# Single and paired replacements in a nanobody against a DUF6538 domain-containing protein

The target was a DUF6538 domain-containing protein from Sphingomonadaceae, and the binder was a nanobody. Residues are numbered sequentially along each chain, not by an antibody scheme.

Target sequence: MLKMRLMTHVRRSSDGGFEVRIVVPPDLQSTVGKANLTKRLGRLSMLEANRRAAPVICHFQRVLEQARAGCDDVGPPAQTALPMSRGQT

Starting nanobody sequence: QVKLEESGGGLVQAGRSLRLSCAASEHTSLLDYMGWFRQAPGKERESVAVIDAILEETSYADSVKGRFTISRDNAKKTLYLQMNSLKPEDTAVYYCAARSVLSNGWDSWGQGTQVTVSS

This is the structural model for those sequences.
Amino acid sequence: MLKMRLMTHVRRSSDGGFEVRIVVPPDLQSTVGKANLTKRLGRLSMLEANRRAAPVICHFQRVLEQARAGCDDVGPPAQTALPMSRGQT
Amino acid sequence: QVKLEESGGGLVQAGRSLRLSCAASEHTSLLDYMGWFRQAPGKERESVAVIDAILEETSYADSVKGRFTISRDNAKKTLYLQMNSLKPEDTAVYYCAARSVLSNGWDSWGQGTQVTVSS
Repeated sequence: MLKMRLMTHVRRSSDGGFEVRIVVPPDLQSTVGKANLTKRLGRLSMLEANRRAAPVICHFQRVLEQARAGCDDVGPPAQTALPMSRGQT
Repeated sequence: QVKLEESGGGLVQAGRSLRLSCAASEHTSLLDYMGWFRQAPGKERESVAVIDAILEETSYADSVKGRFTISRDNAKKTLYLQMNSLKPEDTAVYYCAARSVLSNGWDSWGQGTQVTVSS
């Protein structure tokens, strides 16, 4: 009997469903303006929650990578606005 | 951050239809949600229709359910609002809006397009 496991970054939410939650690294929290990136997936089976989570996790990871690149490009890091230095696809 | 430009507003008789368009200037934007809001004279801005930019799920204000449809063309990065069976009560300035994953709310707004529905 194989045990079902939640993917990294997928957790149960307080309302009985599942959510994606990724901790924002401390050095990016002022740039991002949040301590966590979260998105509810709904009340689903664990298998369905893991499947639905994949695009959300990918998107959040891209968000953090872009925030780190913008932080490196912008001198003062004290502002909470996300720097948008150029259009990206 | 994301620049949004609405089009398609105008004067229309009750019972007829309009389609609003909203062009986004940045195709790689970190959007969580896109939506349409409206503000009638003397009233507060209200949500009309919202689409989840990642999961593509939609929601609507009760007053427009069954009459309005939000949709998105990923290839053109364009958001649409199909407005059928228009009523004088739908008269408002309509705004396209976007919410970034990085924001605490709707952080990008168009300038608005006037929709006037005559009886």

All structures were modelled, and whether a replacement strengthened, weakened or preserved binding was likewise decided by computation, not by experiment.

## 1. S103F

The first trial made the replacement S103F in CDR3 of the starting design, which served as the first baseline. The calculation disfavored it. In the baseline, the backbone of binder Ser103 hydrogen-bonded to target Lys34. The model of the Phe103 variant was too uncertain to show what replaced that contact. A plausible reason is size: a large aromatic side chain may not fit where a small polar one sat. The starting design remained the baseline.

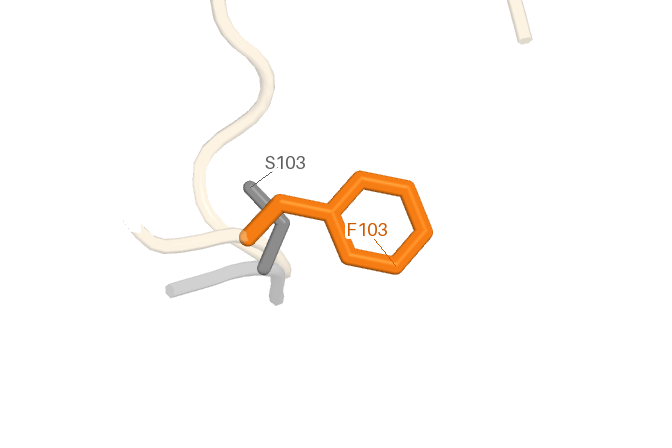
Close-up of S103F, with the old side chain in gray and the new one in orange; target residues would be blue, but none is close enough to be drawn. Only one of the repeated predictions is pictured each time, with dashes for its possible hydrogen bonds; the discussion ignores those that don't recur across predictions.

## 2. L30G + E57Q

This trial combined L30G in CDR1 with E57Q in CDR2. Predicted binding was weaker than the baseline's. Binder Leu30 had made nonpolar contact with target Val63 and Gln66, while binder Glu57 had formed a salt bridge with target Arg52. Glycine has no side chain to fill Leu30's place, and glutamine has no charge to pair with an arginine, so either loss could have contributed. The two were not tested apart, and the variant's pose was not reliable enough to show the new contacts. The baseline was unchanged.

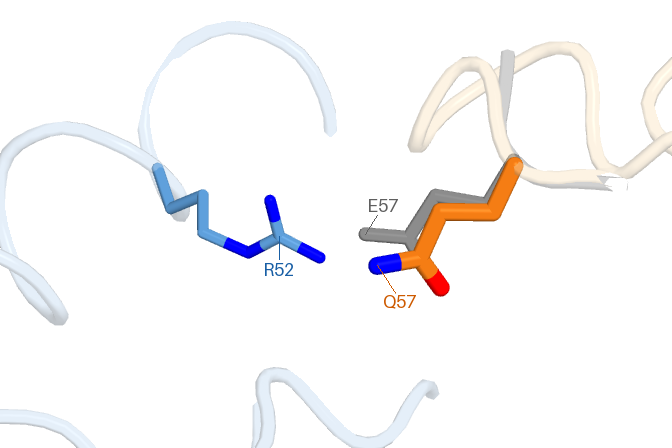
Close-up of E57Q, with the variant laid onto the earlier design's pose and target Arg52 drawn.

## 3. T28Y

Here Thr28, in CDR1, was exchanged for tyrosine. T28Y was a better predicted binder than the baseline and became the new baseline. The contacts do not explain why. Neither Thr28 nor Tyr28 held a lasting contact with the target, and the one recorded change was a loss: the backbone of binder Leu31 no longer hydrogen-bonded to target His59. The benefit of the larger aromatic residue is therefore a prediction without a visible cause.

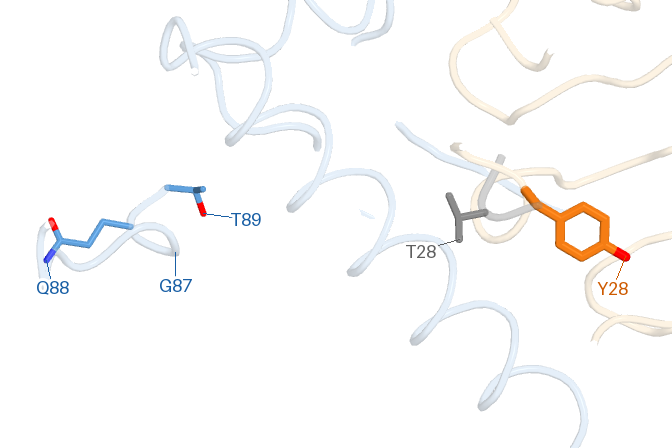
Close-up of T28Y, with target Gly87, Gln88 and Thr89 drawn.

## 4. D52E

The replacement D52E lengthened an acidic side chain in CDR2 while keeping its charge. It was predicted to be strongly damaging. In the baseline, binder Asp52 formed a salt bridge with target Lys39. The Glu52 variant gave no trustworthy pose, so the fate of that salt bridge is unknown. Because the charge was the same, the likelier problem was the extra length. Asp52 was kept, and the baseline stood.

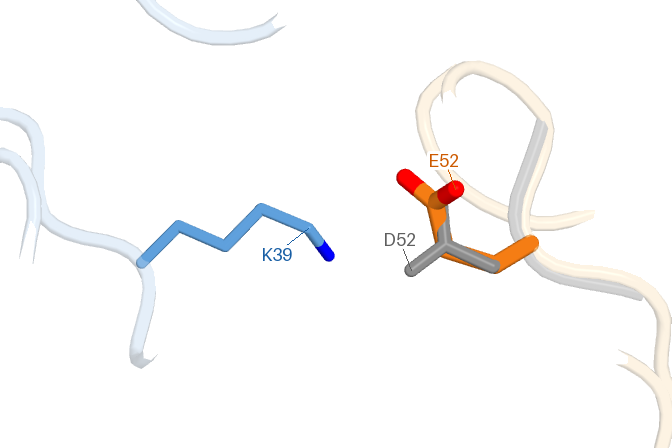
Close-up of D52E, with the variant laid onto the earlier design's pose and target Lys39 drawn.

## 5. N104R

N104R placed a positive charge in CDR3. It was predicted to be tolerated, with binding about equal to the baseline's. Binder Asn104 had made only marginal contact with target Lys34, and Arg104 made no lasting contact at all. Little was therefore at stake, and an arginine would not be expected to gain from a nearby lysine of like charge. The replacement was not carried forward.

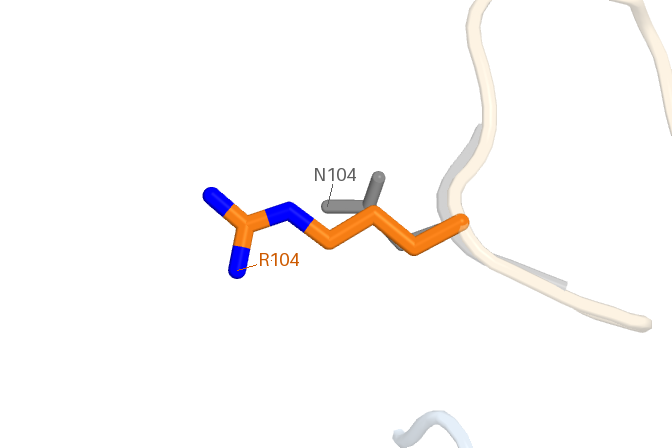
Close-up of N104R, with the old binder laid onto the new pose and no target residue close enough to be drawn.

## 6. D32E

In this trial an acidic residue of CDR1 was lengthened by the replacement D32E. The calculation favored it, and the variant became the new baseline. Binder Asp32 had held no steady contact with the target, whereas Glu32 formed a salt bridge with target Lys39. The longer side chain probably allowed the acid to reach the lysine. This came with one loss, the contact between binder Val101 and target Leu37, which evidently did not cancel the predicted gain.

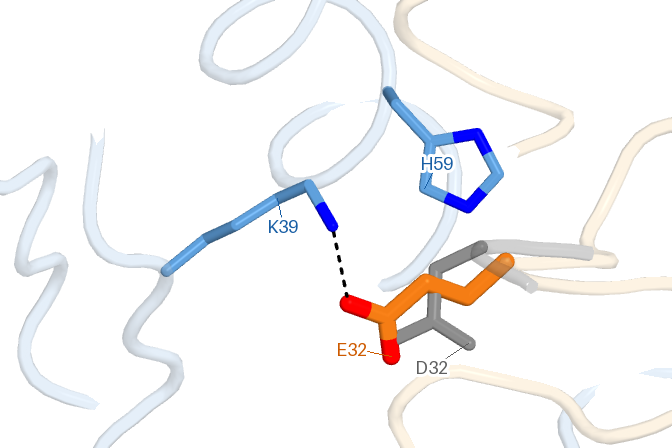
Close-up of D32E, with target Lys39 and His59 drawn.

## 7. L30S

L30S replaced a nonpolar CDR1 side chain with a small polar one. Predicted binding was essentially unchanged. In the baseline, the backbone of binder Leu30 hydrogen-bonded to target His59, and its side chain lay against target Val63 and Gln66. Ser30 kept only slight contact with His59 and Val63. Elsewhere, the backbone of binder Leu31 took up a hydrogen bond to His59, and binder Val101 regained contact with target Leu37. These gains may have offset the loss at position 30. The baseline kept its leucine.

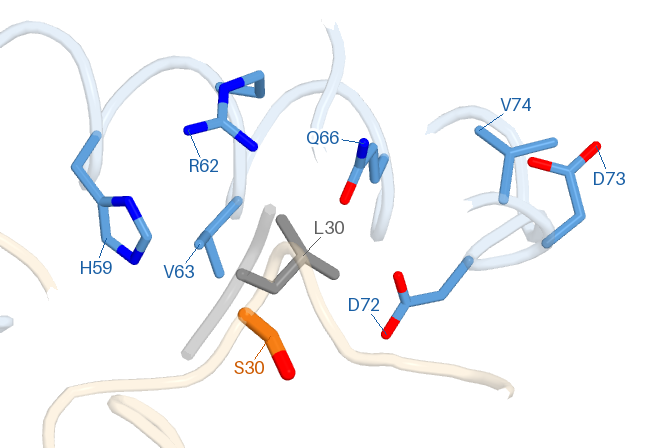
Close-up of L30S, with target His59, Arg62, Val63, Gln66, Asp72, Asp73 and Val74 drawn.

## 8. L102H

The replacement L102H introduced a polar aromatic ring into CDR3. It was a poorer predicted binder than the baseline. Binder Leu102 had rested against target Val32 and Val63. The His102 side chain hydrogen-bonded to the backbone of Val32 and still touched that residue, but contact with Val63 was gone. The hydrogen bond to target His59 also passed from the backbone of binder Leu30 to that of Leu31. A likely reading is that the new polar contact did not repay the lost nonpolar one. Leu102 stayed in the baseline.

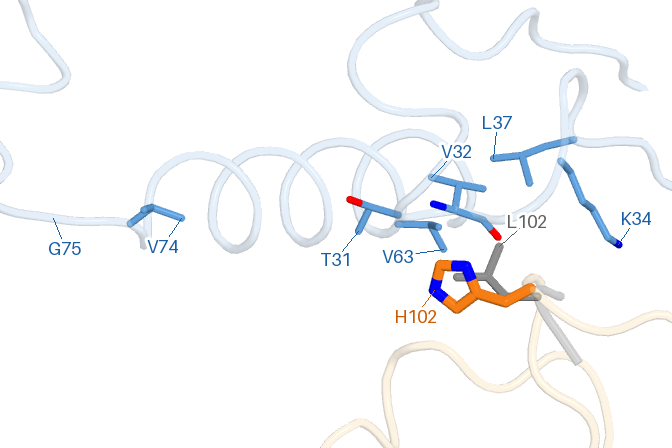
Close-up of L102H, with target Thr31, Val32, Lys34, Leu37, Val63, Val74 and Gly75 drawn.

## 9. S29G

S29G removed a small side chain from CDR1. The calculation rated it level with the baseline. Binder Ser29 had only grazed target His59 and Arg62, and Gly29 still grazed His59. The modelled pose shifted somewhat, and binder Val101 gained contact with target Leu37. Since the serine side chain had contributed so little contact, its removal may simply have cost little. The baseline was retained.

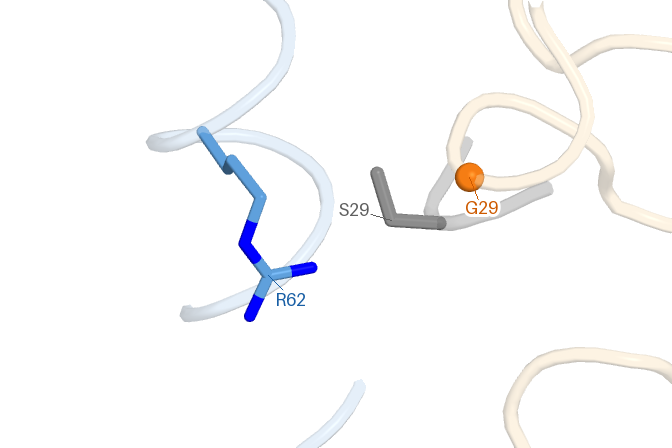
Close-up of S29G, with target Arg62 drawn.

## 10. L31H

With L31H, a nonpolar CDR1 residue became histidine. Predicted binding was weaker. The direct contact hardly differed, since both Leu31 and His31 touched target His59 only lightly. What disappeared was the hydrogen bond from the backbone of neighboring binder Leu30 to His59. That loss may have contributed, but the contacts offer no fuller explanation. The baseline remained as it was.

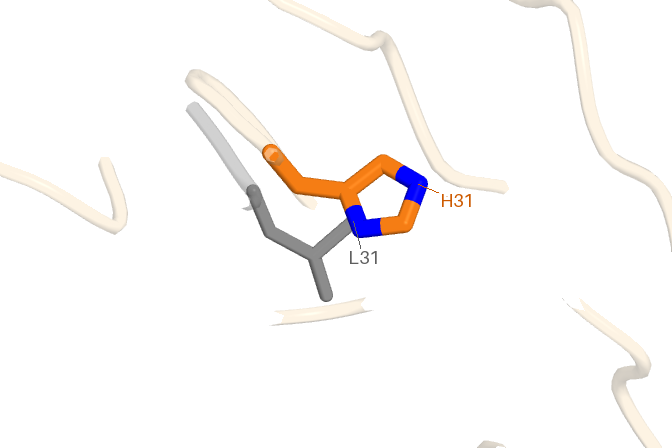
Close-up of L31H, with no target residue close enough to be drawn.

## 11. E32K

E32K reversed the charge at the CDR1 position changed in trial 6. It was predicted to be severely damaging. Binder Glu32 had formed a salt bridge with target Lys39, and a lysine there cannot do so. The model of the variant was not confident enough to show its contacts, but repulsion between two positive charges is a reasonable inference. The baseline kept Glu32.

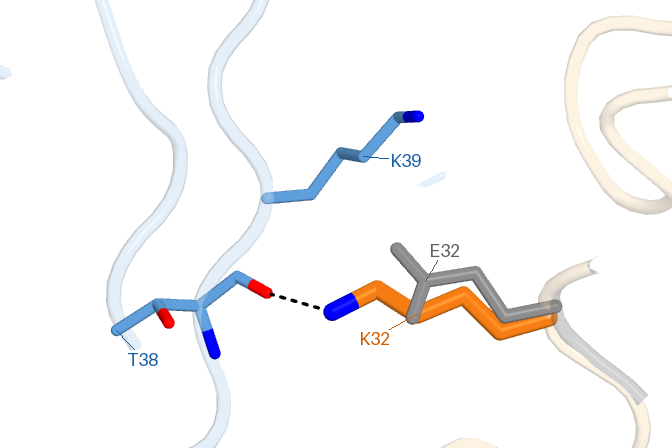
Close-up of E32K, with target Thr38 and Lys39 drawn.

## 12. S29T

S29T added a little bulk to the CDR1 position probed in trial 9. Once again, the prediction was neutral. Thr29 touched target His59 slightly, as Ser29 had, but no longer reached target Arg62. Binder Val101 gained contact with target Leu37. With such faint contacts before and after, a small change in side chain had little to act on. Ser29 was kept.

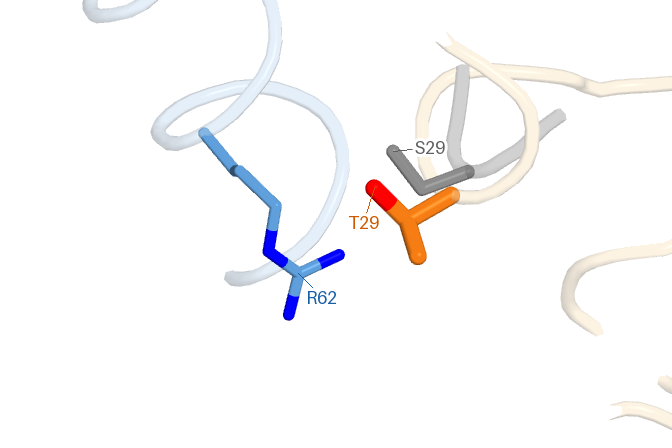
Close-up of S29T, with target Arg62 drawn.

## 13. E57D + L102I

This trial joined E57D in CDR2 with L102I in CDR3. The pair was predicted to be advantageous, and both replacements entered the new baseline. Asp57 preserved the salt bridge with target Arg52 that Glu57 had made. Ile102 stayed against target Val32 but gave up contact with target Val63. The pose also shifted, and binder Val101 gained contact with target Leu37. Both replacements were conservative, one keeping the charge and the other the nonpolar character, which may be why the key contacts largely survived. Which of them brought the improvement cannot be told.

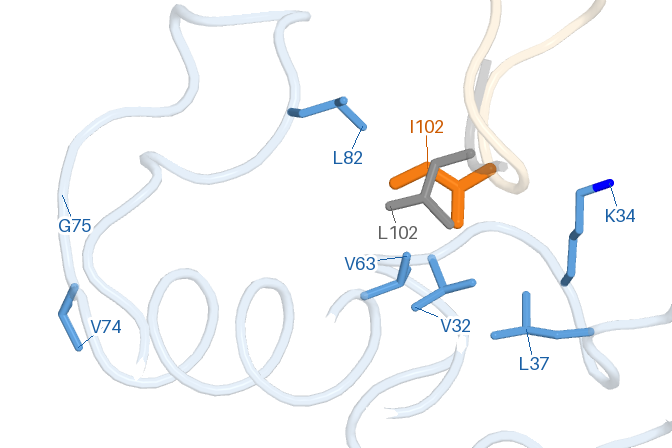
Close-up of L102I, with target Val32, Lys34, Leu37, Val63, Val74, Gly75 and Leu82 drawn.

## 14. D52E

D52E was tried again, now on the improved baseline. The calculation disfavored it strongly. This time the pose was clear: Glu52 kept the salt bridge with target Lys39 and also lay against it. Around it, however, the interface rearranged. Binder Leu30 lost its backbone hydrogen bond to target His59 and its contact with target Arg62, and binder Ile54 lost contact with Lys39. New contacts, from binder Glu32 to Lys39 and from binder Val101 to His59, did not compensate. The longer acid probably disturbed its surroundings, so Asp52 was retained.

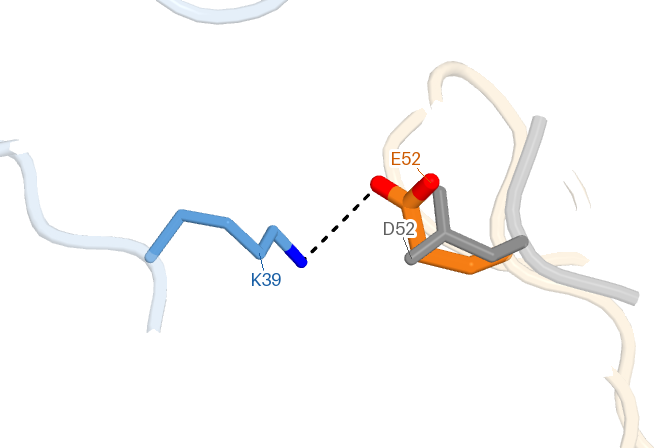
Close-up of D52E on the later baseline, with target Lys39 drawn.

## 15. S29Q

S29Q put a longer polar side chain at position 29 of CDR1. Predicted binding matched the baseline's. Ser29 had only brushed target His59 and Arg62, whereas Gln29 made a backbone hydrogen bond to His59 and lay against Arg62. The added contacts brought no predicted gain, and the contacts alone do not show why. The baseline did not change.

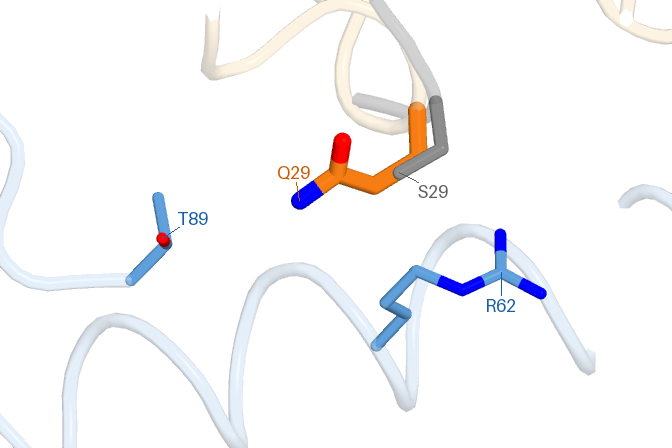
Close-up of S29Q, with target Arg62 and Thr89 drawn.

## 16. W106F

W106F exchanged one aromatic residue of CDR3 for a smaller one. It was predicted to be tolerated, with no clear change in binding. Neither Trp106 nor Phe106 held a steady contact with the target, which fits the neutral result. Trp106 was kept.

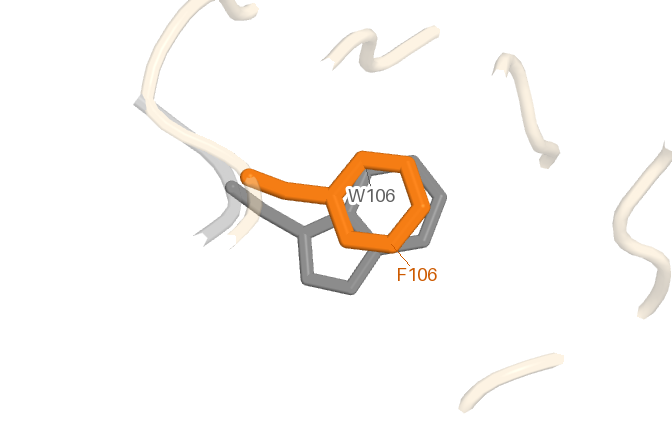
Close-up of W106F, with no target residue close enough to be drawn.

## The final design

The best design was the baseline set in trial 13, which carried T28Y, D32E, E57D and L102I. It was predicted to bind far better than the starting design.

Final nanobody sequence: QVKLEESGGGLVQAGRSLRLSCAASEHYSLLEYMGWFRQAPGKERESVAVIDAILEDTSYADSVKGRFTISRDNAKKTLYLQMNSLKPEDTAVYYCAARSVISNGWDSWGQGTQVTVSS

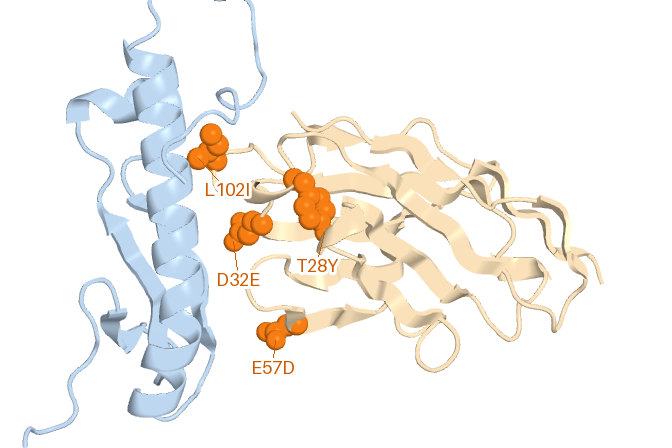
The whole final complex, with the target in pale blue, the binder in pale orange and the side chains that differ from the start shown as orange spheres.

## What this target wants from a binder

The predictions favored acids matched in length to the target's basic residues. Target Lys39 called for aspartate at binder position 52 and glutamate at position 32. Lengthening Asp52 was strongly disfavored twice, and so was a positive charge at 32. Opposite target Arg52, an acid at position 57 suited the model. Aspartate was accepted there, though its own effect was never isolated, and neither was that of the uncharged glutamine.

Position 102 favored a branched nonpolar side chain against target Val32. Leucine served, isoleucine appeared in a favored pair, and histidine was disfavored. Nearby, binder Val101 met target Leu37, Phe60 and Val63 in the final model, and binder Ile54 and Leu55 made further nonpolar contacts; none of these three was varied. Position 103 is best kept small, since phenylalanine was disfavored.

In CDR1, leucine at position 30 contacted the target but was not essential, as serine was tolerated. Histidine at 31 is better avoided. Tyrosine at 28 was favored for reasons the contacts do not reveal. Positions 29, 104 and 106 tolerated every replacement tried, so they promise less than the charged and nonpolar positions above.